Scientist: The target is an RNA 2-O ribose methyltransferase substrate binding domain-containing protein from Selenomonadaceae.

Target sequence: MKNIQSITSAANPLIRLTHAIVHTQRRAAKEGLFIVEGLRIAEMAAASDWKICHALVTEQALRGERGHVLADSLLERDVPVYLVTEKLFSMLSDTDSPQGVLLVMERKQRISLDEMHAGTYGDEPPLYIALDRVQDPGNVGTILRTADAIGATGVILLHGSVDIYSGKVVRATMGALFHVPLAVHVVAEELMRFAQEKGIDLLATACDAEARTHFEADLRRPVVIVFGNEANGVSEELLCASEHIYIPMRGHAESLNVSAAATAVMYEALRRRIYS

Starting minibinder: DAEEIVEELEKILEKAKEYDLEELYEILKELLKKAAEIVKDEDEDLFEDLEDIDESFEEVRKRNDPNAYKKLRSMGEFVLEMLEDFIEKRKKK

Co-folded model of the target and the binder:
């Protein structure tokens, strides 16, 4: 049945819930839900195995071929689709130029590092990327996209990192959120114990006398590569537990943006694993 | 009372461009507090929604969001519509 129900009142319980999920991080976490807004990322979410609770669309979005196809595909999967006015959508939107498509989705259950690692019984040594208090949505999004692109084993978000489920971060991942294995809310002690128990080398970006260049590190081994806070770098706790690496700088810049640094290191790791 | 809060909120939102961010924040927060107190024992779900919005107001202000003003106004309009529904439902009882 391709019947799309209309909602015109802000007081509708579904609209009230959606509004709370969009605007209140604590409420979104409590409900175990998050928002996907935008046509492109909604298409990627719909193609994934993630649970979609319902969709809100505007009439203008439905007039577009892509919006119409998306709505039909959701209805075929028994995902409720609701038509909302432009006014209601604007109250629910977190973007400047809304496209009239919004999904409410379930968060994935938190997985442990051991659970993430158990799925890696393959030939290649694991390559994990750990983010230690990385805060900028763009940096996290770029790092996840890069991790997806190189086929990283998983990404580990340490405590103090930005909320992966915030609307800005979700959009910044450009769909990588749905493909990259993720462990969230990991504490540094948990990461260090995991690496020790599994024989995984901890590498952290730092620029000090002990650091080696990123191309001198043995990136063919099982590794976790830790990237740190945009202002303060990797925490002392993790630095003390890790081999230090840096990216050589020839110009006047004092450091690279963390996402650029992560990209350089990840592609060096890929190069080493493809070539010698 | 609820009708007074709705009337005051309508006036504030109608003149929203006349307030800077801090002025809008303080006015809306005070009205939200009053609204929450009125609905507290009559509509638990609405009370919880207003508490969530109160938390969101503080977060928007603290994050130095370039769209903070627009977001506060939008949330104020949402509160207005919910309170109008609340008042209408009370009259039918």
């Amino acid at each position: 049945m391709k019947n799309i129900q209309s909602i015109t009142s802000a007081a509708n319980p579904l609209i009230r819930l959606t509004h709370a999920i969009v605007h209140t991080q604590r409420r979104a976490a409590k409900e175990g839900l998050f928002i996907v807004e935008g046509l492109r990322i909604a298409e990627m979410a719909a193609a994934s195995d993630w649970k979609i609770c319902h969709a809100l669309v505007t009439e203008q979005a439905l007039r577009g071929e892509r919006g119409h196809v998306l709505a039909d595909s959701l209805l075929e999967r028994d995902v409720p689709v609701y038509l909302v006015t432009e006014k209601l959508f604007s109250m629910l939107s977190d973007t400047d130029s809304p496209q009239g498509v919004l999904l409410v989705m379930e968060r994935k259950q938190r997985i442990s590092l051991d659970e993430m690692h158990a799925g890696t019984y393959g030939d290649e040594p694991p390559l994990y990327i750990a983010l230690d208090r990385v805060q900028d949505p763009g940096n996290v999004g770029t790092i996840l996209r890069t991790a997806d692109a190189i086929g990283a084993t998983g990404v580990i978000l340490l405590h103090g990192s930005v909320d992966i489920y915030s609307g800005k971060v979700v959009r910044a991942t450009m769909g990588a959120l749905f493909h990259v294995p993720l462990a969230v809310h990991v504490v540094a002690e948990e990461l260090m114990r995991f690496a020790q128990e599994k024989g995984i080398d901890l590498l952290a970006t730092a620029c000090d006398a002990e650091a080696r260049t990123h191309f001198e590190a043995d990136l063919r081994r099982p590794v976790v590569i830790v990237f740190g806070n945009e202002a303060n770098g990797v925490s002392e706790e993790l630095l003390c537990a890790s081999e230090h690496i840096y990216i050589p700088m020839r110009g006047h810049a004092e450091s690279l943006n963390v996402s650029a640094a992560a990209t350089a290191v990840m592609y060096e790791a890929l190069r080493r694993r493809i070539y010698s | 009372d609820a009708e007074e809060i709705v009337e005051e909120l309508e006036k504030i939102l109608e003149k929203a461009k006349e307030y800077d961010l801090e002025e809008l924040y303080e006015i809306l927060k005070e009205l939200l507090k009053k609204a929450a107190e009125i609905v507290k024992d009559e509509d638990e779900d609405l009370f919880e929604d207003l508490e969530d919005i109160d938390e969101s107001f503080e977060e928007v202000r603290k994050r130095n969001d370039p769209n903070a003003y627009k977001k506060l106004r939008s949330m104020g309009e949402f509160v207005l519509e919910m309170l109008e529904d609340f008042i209408e439902k009370r009259k039918k009882k």

Colleague: Nothing here is measured; both structures and outcomes are computed predictions.

Scientist: Binder Glu59 grazes target His23 and Gln25, while Phe78 nestles against target Ala10, Ile15, Arg16, His19 and Met91. Is Glu59→Asn + Phe78→Tyr harmful or helpful?

Colleague: Harmful, in the prediction, so the starting design remains the reference. Asn59 grazes only His23, and Tyr78 loses Ile15 and Arg16. Its hydroxyl may suit this largely nonpolar patch poorly.

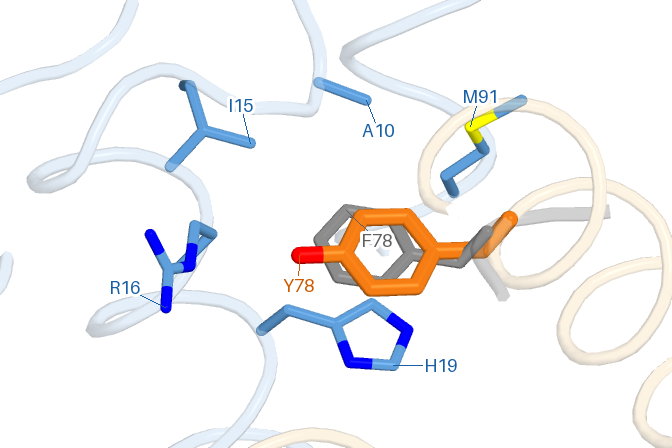
Phe78→Tyr (old side chain gray, new orange) with target Ala10, Ile15, Arg16, His19 and Met91 (blue). Only one of the repeated predictions is pictured each time, with dashes for its possible hydrogen bonds; some don't hold up in repeat predictions, and the text doesn't count them.

Scientist: Binder Ile53 rests on target His19. Is Ile53→Glu + Phe78→Tyr neutral?

Colleague: No, it is predicted to be very detrimental. No reliable binding arrangement emerges; a charge beside the nonpolar patch may compound any cost of tyrosine.

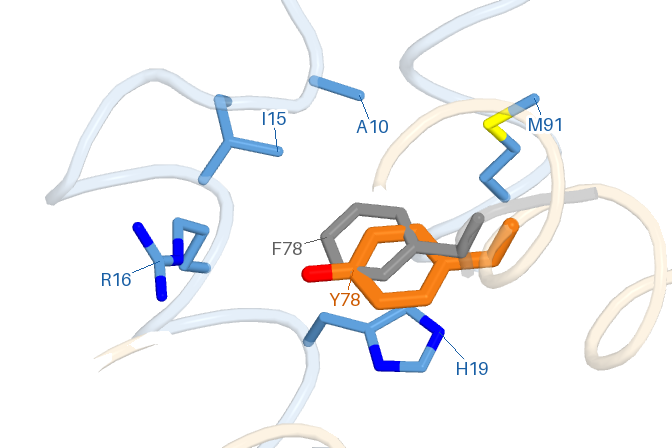
Phe78→Tyr with target Ala10, Ile15, Arg16, His19 and Met91.

Scientist: Binder Ser74 skims target Ser90 and Met91, and Met82 lies against target Arg16. Does Ser74→Ile + Met82→Asp make the binder stick better?

Colleague: No, predicted binding is much worse, with the binder's placement uncertain. Aspartate could pair with arginine, but position 82 may need nonpolar packing instead.

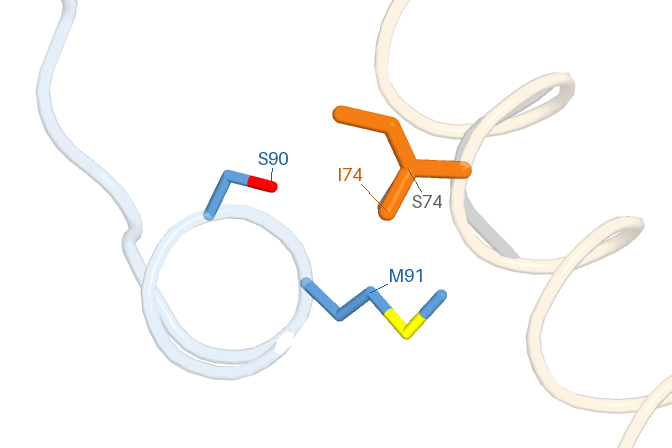
Ser74→Ile, overlaid on the reference pose, with target Ser90 and Met91.

Scientist: Binder Leu46 brushes target Arg16; Lys71 pairs with target Asp94, near target Lys168. Does Leu46→Asp + Lys71→Tyr weaken or strengthen binding?

Colleague: It greatly weakens predicted binding, leaving no dependable contacts to read. Tyrosine cannot keep the salt bridge, and losing leucine might destabilize the binder's fold.

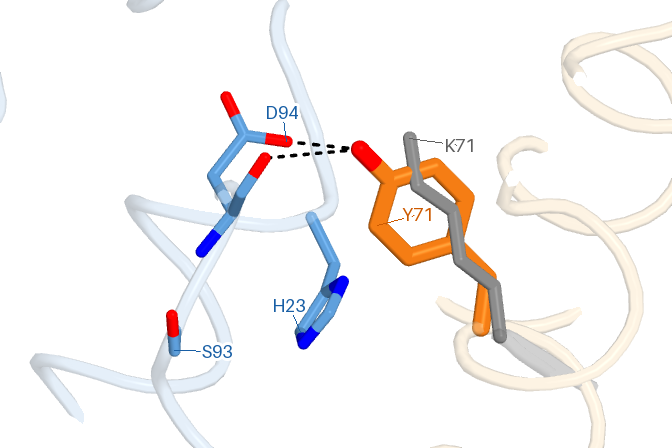
Lys71→Tyr with target His23, Ser93 and Asp94.

Scientist: Binder Asp52 has a backbone hydrogen bond to target Thr24 and salt bridges to target Arg26 and Arg27. Asn67 hydrogen-bonds to target Asp96. Does Asp52→Glu + Asn67→Tyr help or harm?

Colleague: It harms the modelled complex considerably. Glu52 retains only Arg27, and Tyr67 touches Asp96 without the hydrogen bond. The charge is unchanged, so side-chain length may matter.

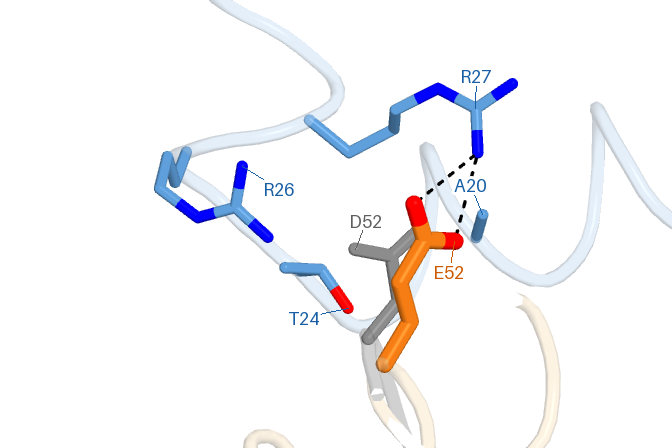
Asp52→Glu with target Thr24, Arg26 and Arg27.

Scientist: Binder Asp85 sits against target Ala11. Is Asp52→Ser + Asp85→Gly a neutral change?

Colleague: No, the predicted effect is detrimental. Ser52 keeps target Thr24 and hydrogen-bonds to Arg27, but loses both salt bridges, although binder Glu48 gains one with Arg27. Gly85 scarcely reaches Ala11 and may loosen its helix.

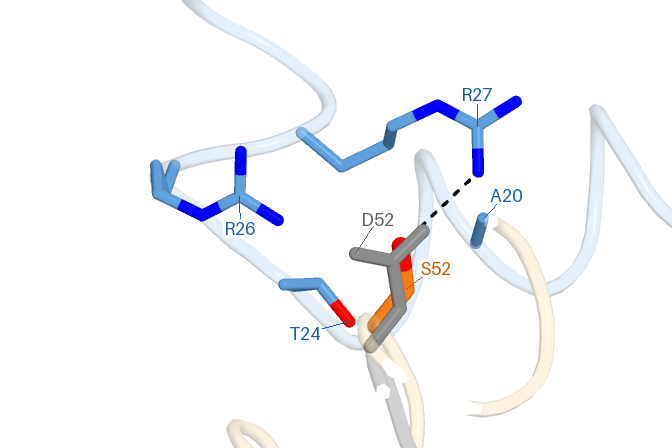
Asp52→Ser with target Thr24, Arg26 and Arg27.

Scientist: Binder Glu55 forms a salt bridge with target Arg26, and Glu77 grazes target Met91. Does Glu55→Leu + Glu77→Leu improve binding?

Colleague: No, computed binding is far worse. Leu55 still touches Arg26, and Leu77 remains marginal. Binder Asp49 and Asp52 also lose contacts with target Arg27. Nonpolar contact seems a poor substitute for charge pairing here.

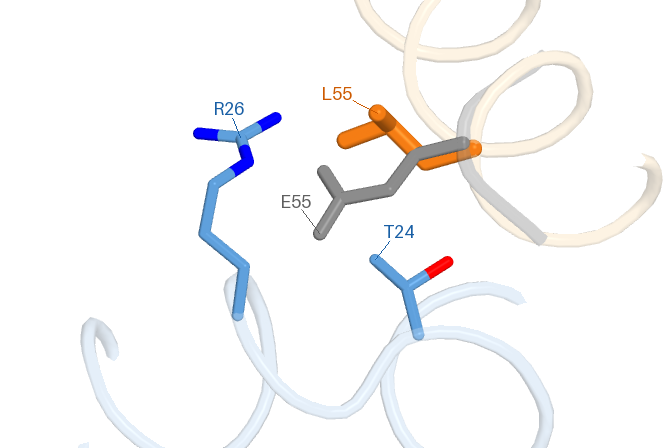
Glu55→Leu with target Thr24 and Arg26.

Scientist: Binder Asp45 makes a backbone hydrogen bond to target Arg16, while Met75 hardly reaches target His19. Does Asp45→Arg + Met75→Phe weaken or strengthen binding?

Colleague: It strengthens predicted binding, and this becomes the reference. Arg45 only skims target Pro13 and Arg16, whereas Phe75, on helix 4, lies against target His19 and His23. The ring plausibly supplies the gain, though neither replacement is tested alone.

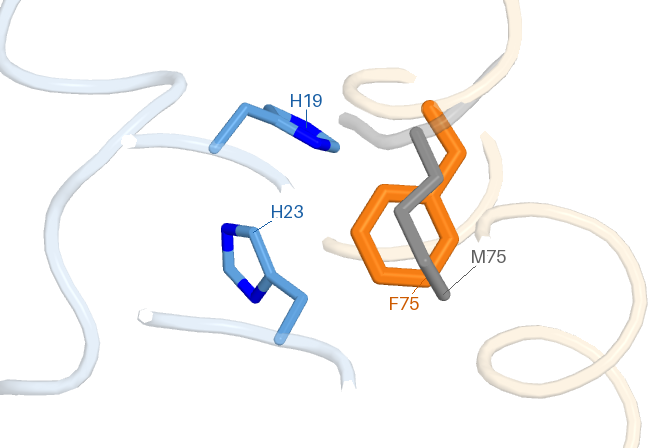
Met75→Phe with target His19 and His23.

Scientist: Binder Glu55 now touches target Thr24 as well as Arg26, and Phe75 covers those histidines. Is Glu55→Thr + Phe75→Met harmful or helpful?

Colleague: Very harmful, as modelled. Thr55 keeps only Thr24, and Met75 just brushes the histidines. Losing the salt bridge and losing the ring probably both contribute.

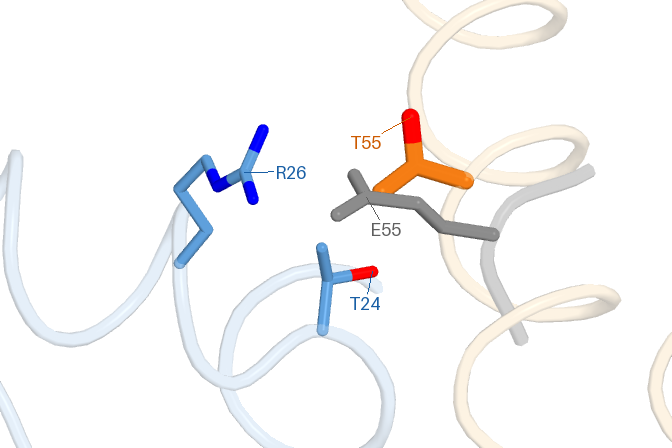
Glu55→Thr with target Thr24 and Arg26.

Scientist: Binder Arg63 has no consistent target partner, and Met82 rests on target Arg16. Is Arg63→Glu + Met82→Leu neutral?

Colleague: No, it is predicted to be beneficial, and both replacements join the reference. Glu63 pairs with target Lys168, Leu82 contacts target Ala11 and Arg16, and binder Glu59 gains a hydrogen bond to the backbone of target Gln25. Charge matching, closer packing or both could be responsible.

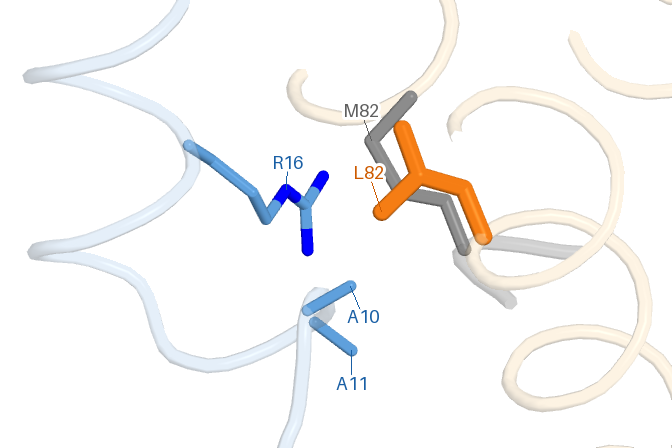
Met82→Leu with target Ala10, Ala11 and Arg16.

Scientist: Binder Asp49 forms a salt bridge with target Arg16, and Phe75 still spans both histidines. Does Asp49→Tyr + Phe75→Leu give a better grip?

Colleague: No, expected binding drops sharply. Tyr49 touches target Arg16 and Ala20 without charge pairing, Leu75 keeps only target His23, and binder Phe78 loses Arg16. Leucine may lack the breadth of a ring.

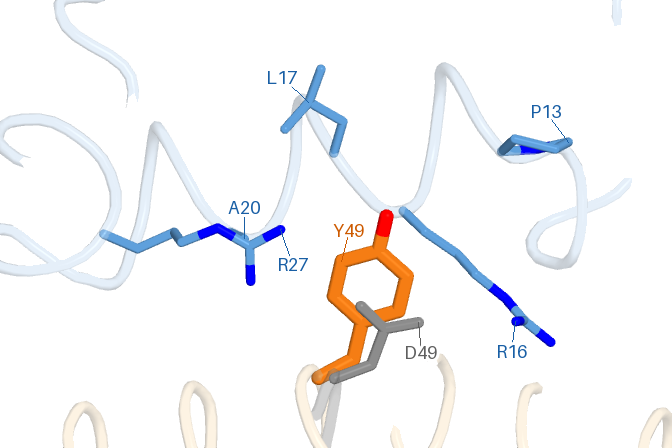
Asp49→Tyr with target Arg16, Ala20 and Arg27.

Scientist: Binder Glu48 grazes target Arg27, while Leu82 meets target Ala11 and Arg16. Does Glu48→Asn + Leu82→Asp strengthen or weaken binding?

Colleague: It weakens predicted binding severely, and the docking becomes unreliable. Both rounds with Asp82 fare badly, suggesting a nonpolar preference, although each includes another replacement.

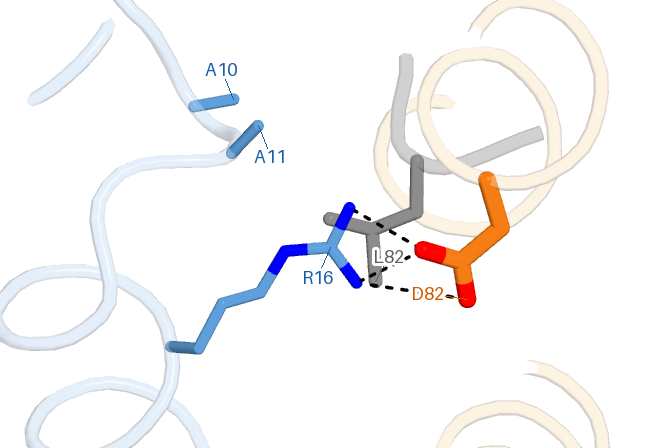
Leu82→Asp with target Ala10, Ala11 and Arg16.

Scientist: Binder Asp52 now contacts target Ala20, Thr24 and Arg27, and loop residue Asp65 pairs with target Lys168. Is Asp52→Gln + Asp65→Tyr helpful or harmful?

Colleague: Very harmful, by prediction. Gln52 keeps only Arg27, with a hydrogen bond replacing the salt bridge. Tyr65 finds no lasting partner, and binder Glu59 loses target Gln25. Removing two acids likely suits this basic surface poorly.

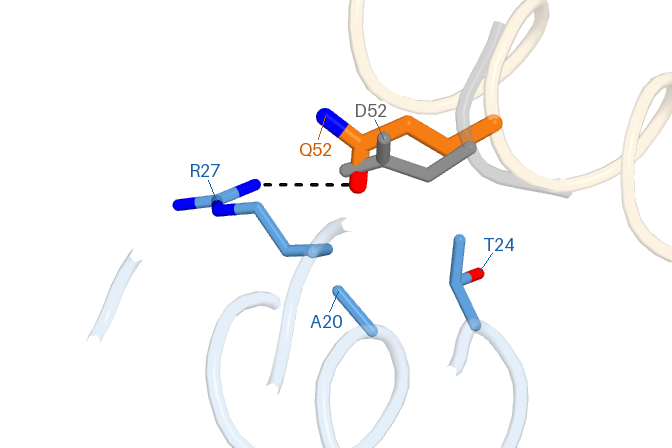
Asp52→Gln with target Ala20, Thr24 and Arg27.

Scientist: Binder Ile53 now only brushes target His19, while Phe78 occupies its original patch. Is Ile53→His + Phe78→Asn neutral for binding?

Colleague: No, the computed effect is strongly detrimental, with no trustworthy placement. Small, polar asparagine probably cannot replace the ring's broad packing.

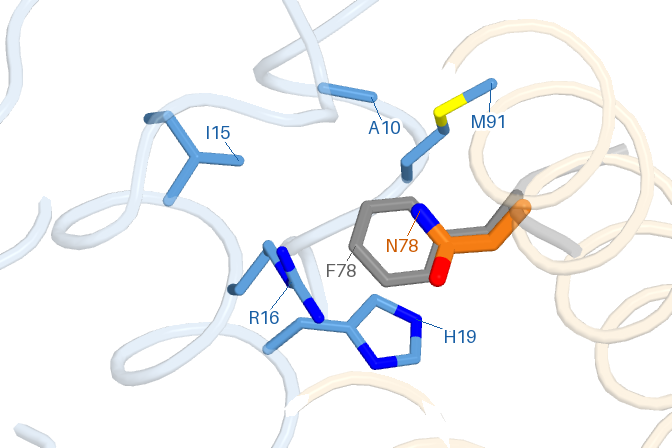
Phe78→Asn with target Ala10, Ile15, Arg16, His19 and Met91.

Scientist: Binder Ser56 hydrogen-bonds to target Thr24 and the backbone of His23, a residue Phe75 also touches. Does Ser56→Ile + Phe75→His make the binder stick better?

Colleague: No, predicted binding is much worse. Ile56 touches His23 but loses both hydrogen bonds, and His75 keeps only target His19. Binder Asp52 also loses its bond to Thr24, perhaps through crowding by isoleucine.

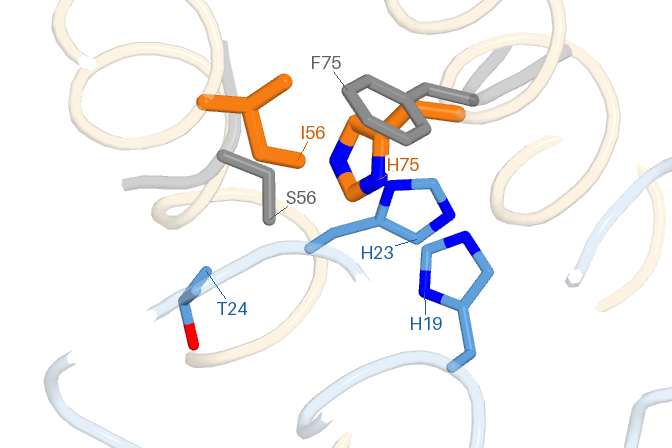
Ser56→Ile + Phe75→His with target His19, His23 and Thr24.

Scientist: Binder Glu59 contacts target Thr24 and Gln25, and Glu63 pairs with target Lys168. Does Glu59→Val + Glu63→Val weaken or strengthen binding?

Colleague: Neither; predicted binding is about steady, and the reference stays. Neither valine holds a target contact, so those glutamate interactions appear dispensable. That hints that the earlier gain comes from Leu82 or from removing Arg63.

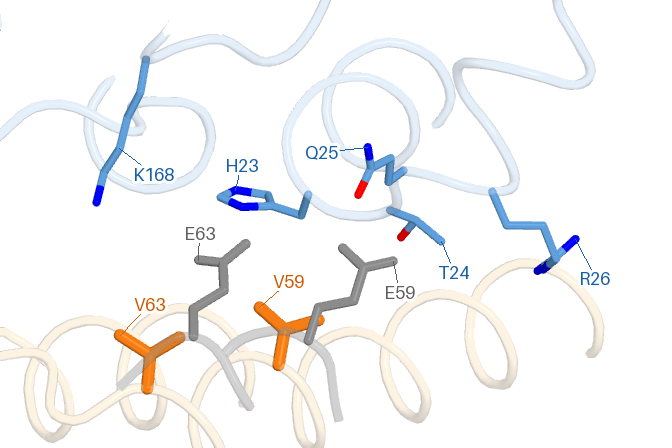
Glu59→Val + Glu63→Val with target Thr24, Gln25 and Lys168.

Scientist: Which design is best overall?

Colleague: The one carrying Asp45→Arg + Arg63→Glu + Met75→Phe + Met82→Leu, predicted to be far better than the start, with a confidently modelled interface.

Its sequence: DAEEIVEELEKILEKAKEYDLEELYEILKELLKKAAEIVKDEDERLFEDLEDIDESFEEVRKENDPNAYKKLRSFGEFVLELLEDFIEKRKKK

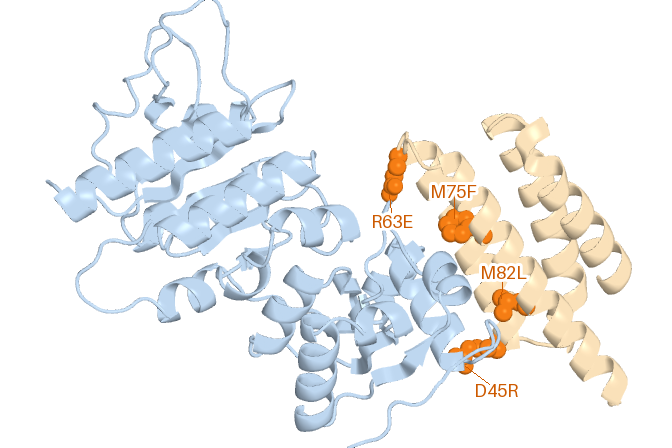
The final complex, with the target pale blue, the binder pale orange and side chains differing from the start as orange spheres.

Scientist: What does this target want from a binder?

Colleague: Replacements come in pairs, so individual preferences are inferences. On binder helix 4, the predictions favor nonpolar packing: Phe75 across target His19 and His23, Phe78 in the patch around target Ile15 and Met91, and Leu82 against target Ala11 and Arg16.

On helix 3, they favor acidic Asp49, Asp52 and Glu55 facing target Arg16, Arg27 and Arg26 respectively, with small Ser56 supplying hydrogen bonds. Binder Asp65 and Lys71 may add useful salt bridges, while positions 59 and 63 look tolerant.

The predictions disfavor polar side chains at 78, aspartate at 82, bulk at 56, giving up Phe75, neutralizing those three acids, and even lengthening Asp52 while keeping its charge.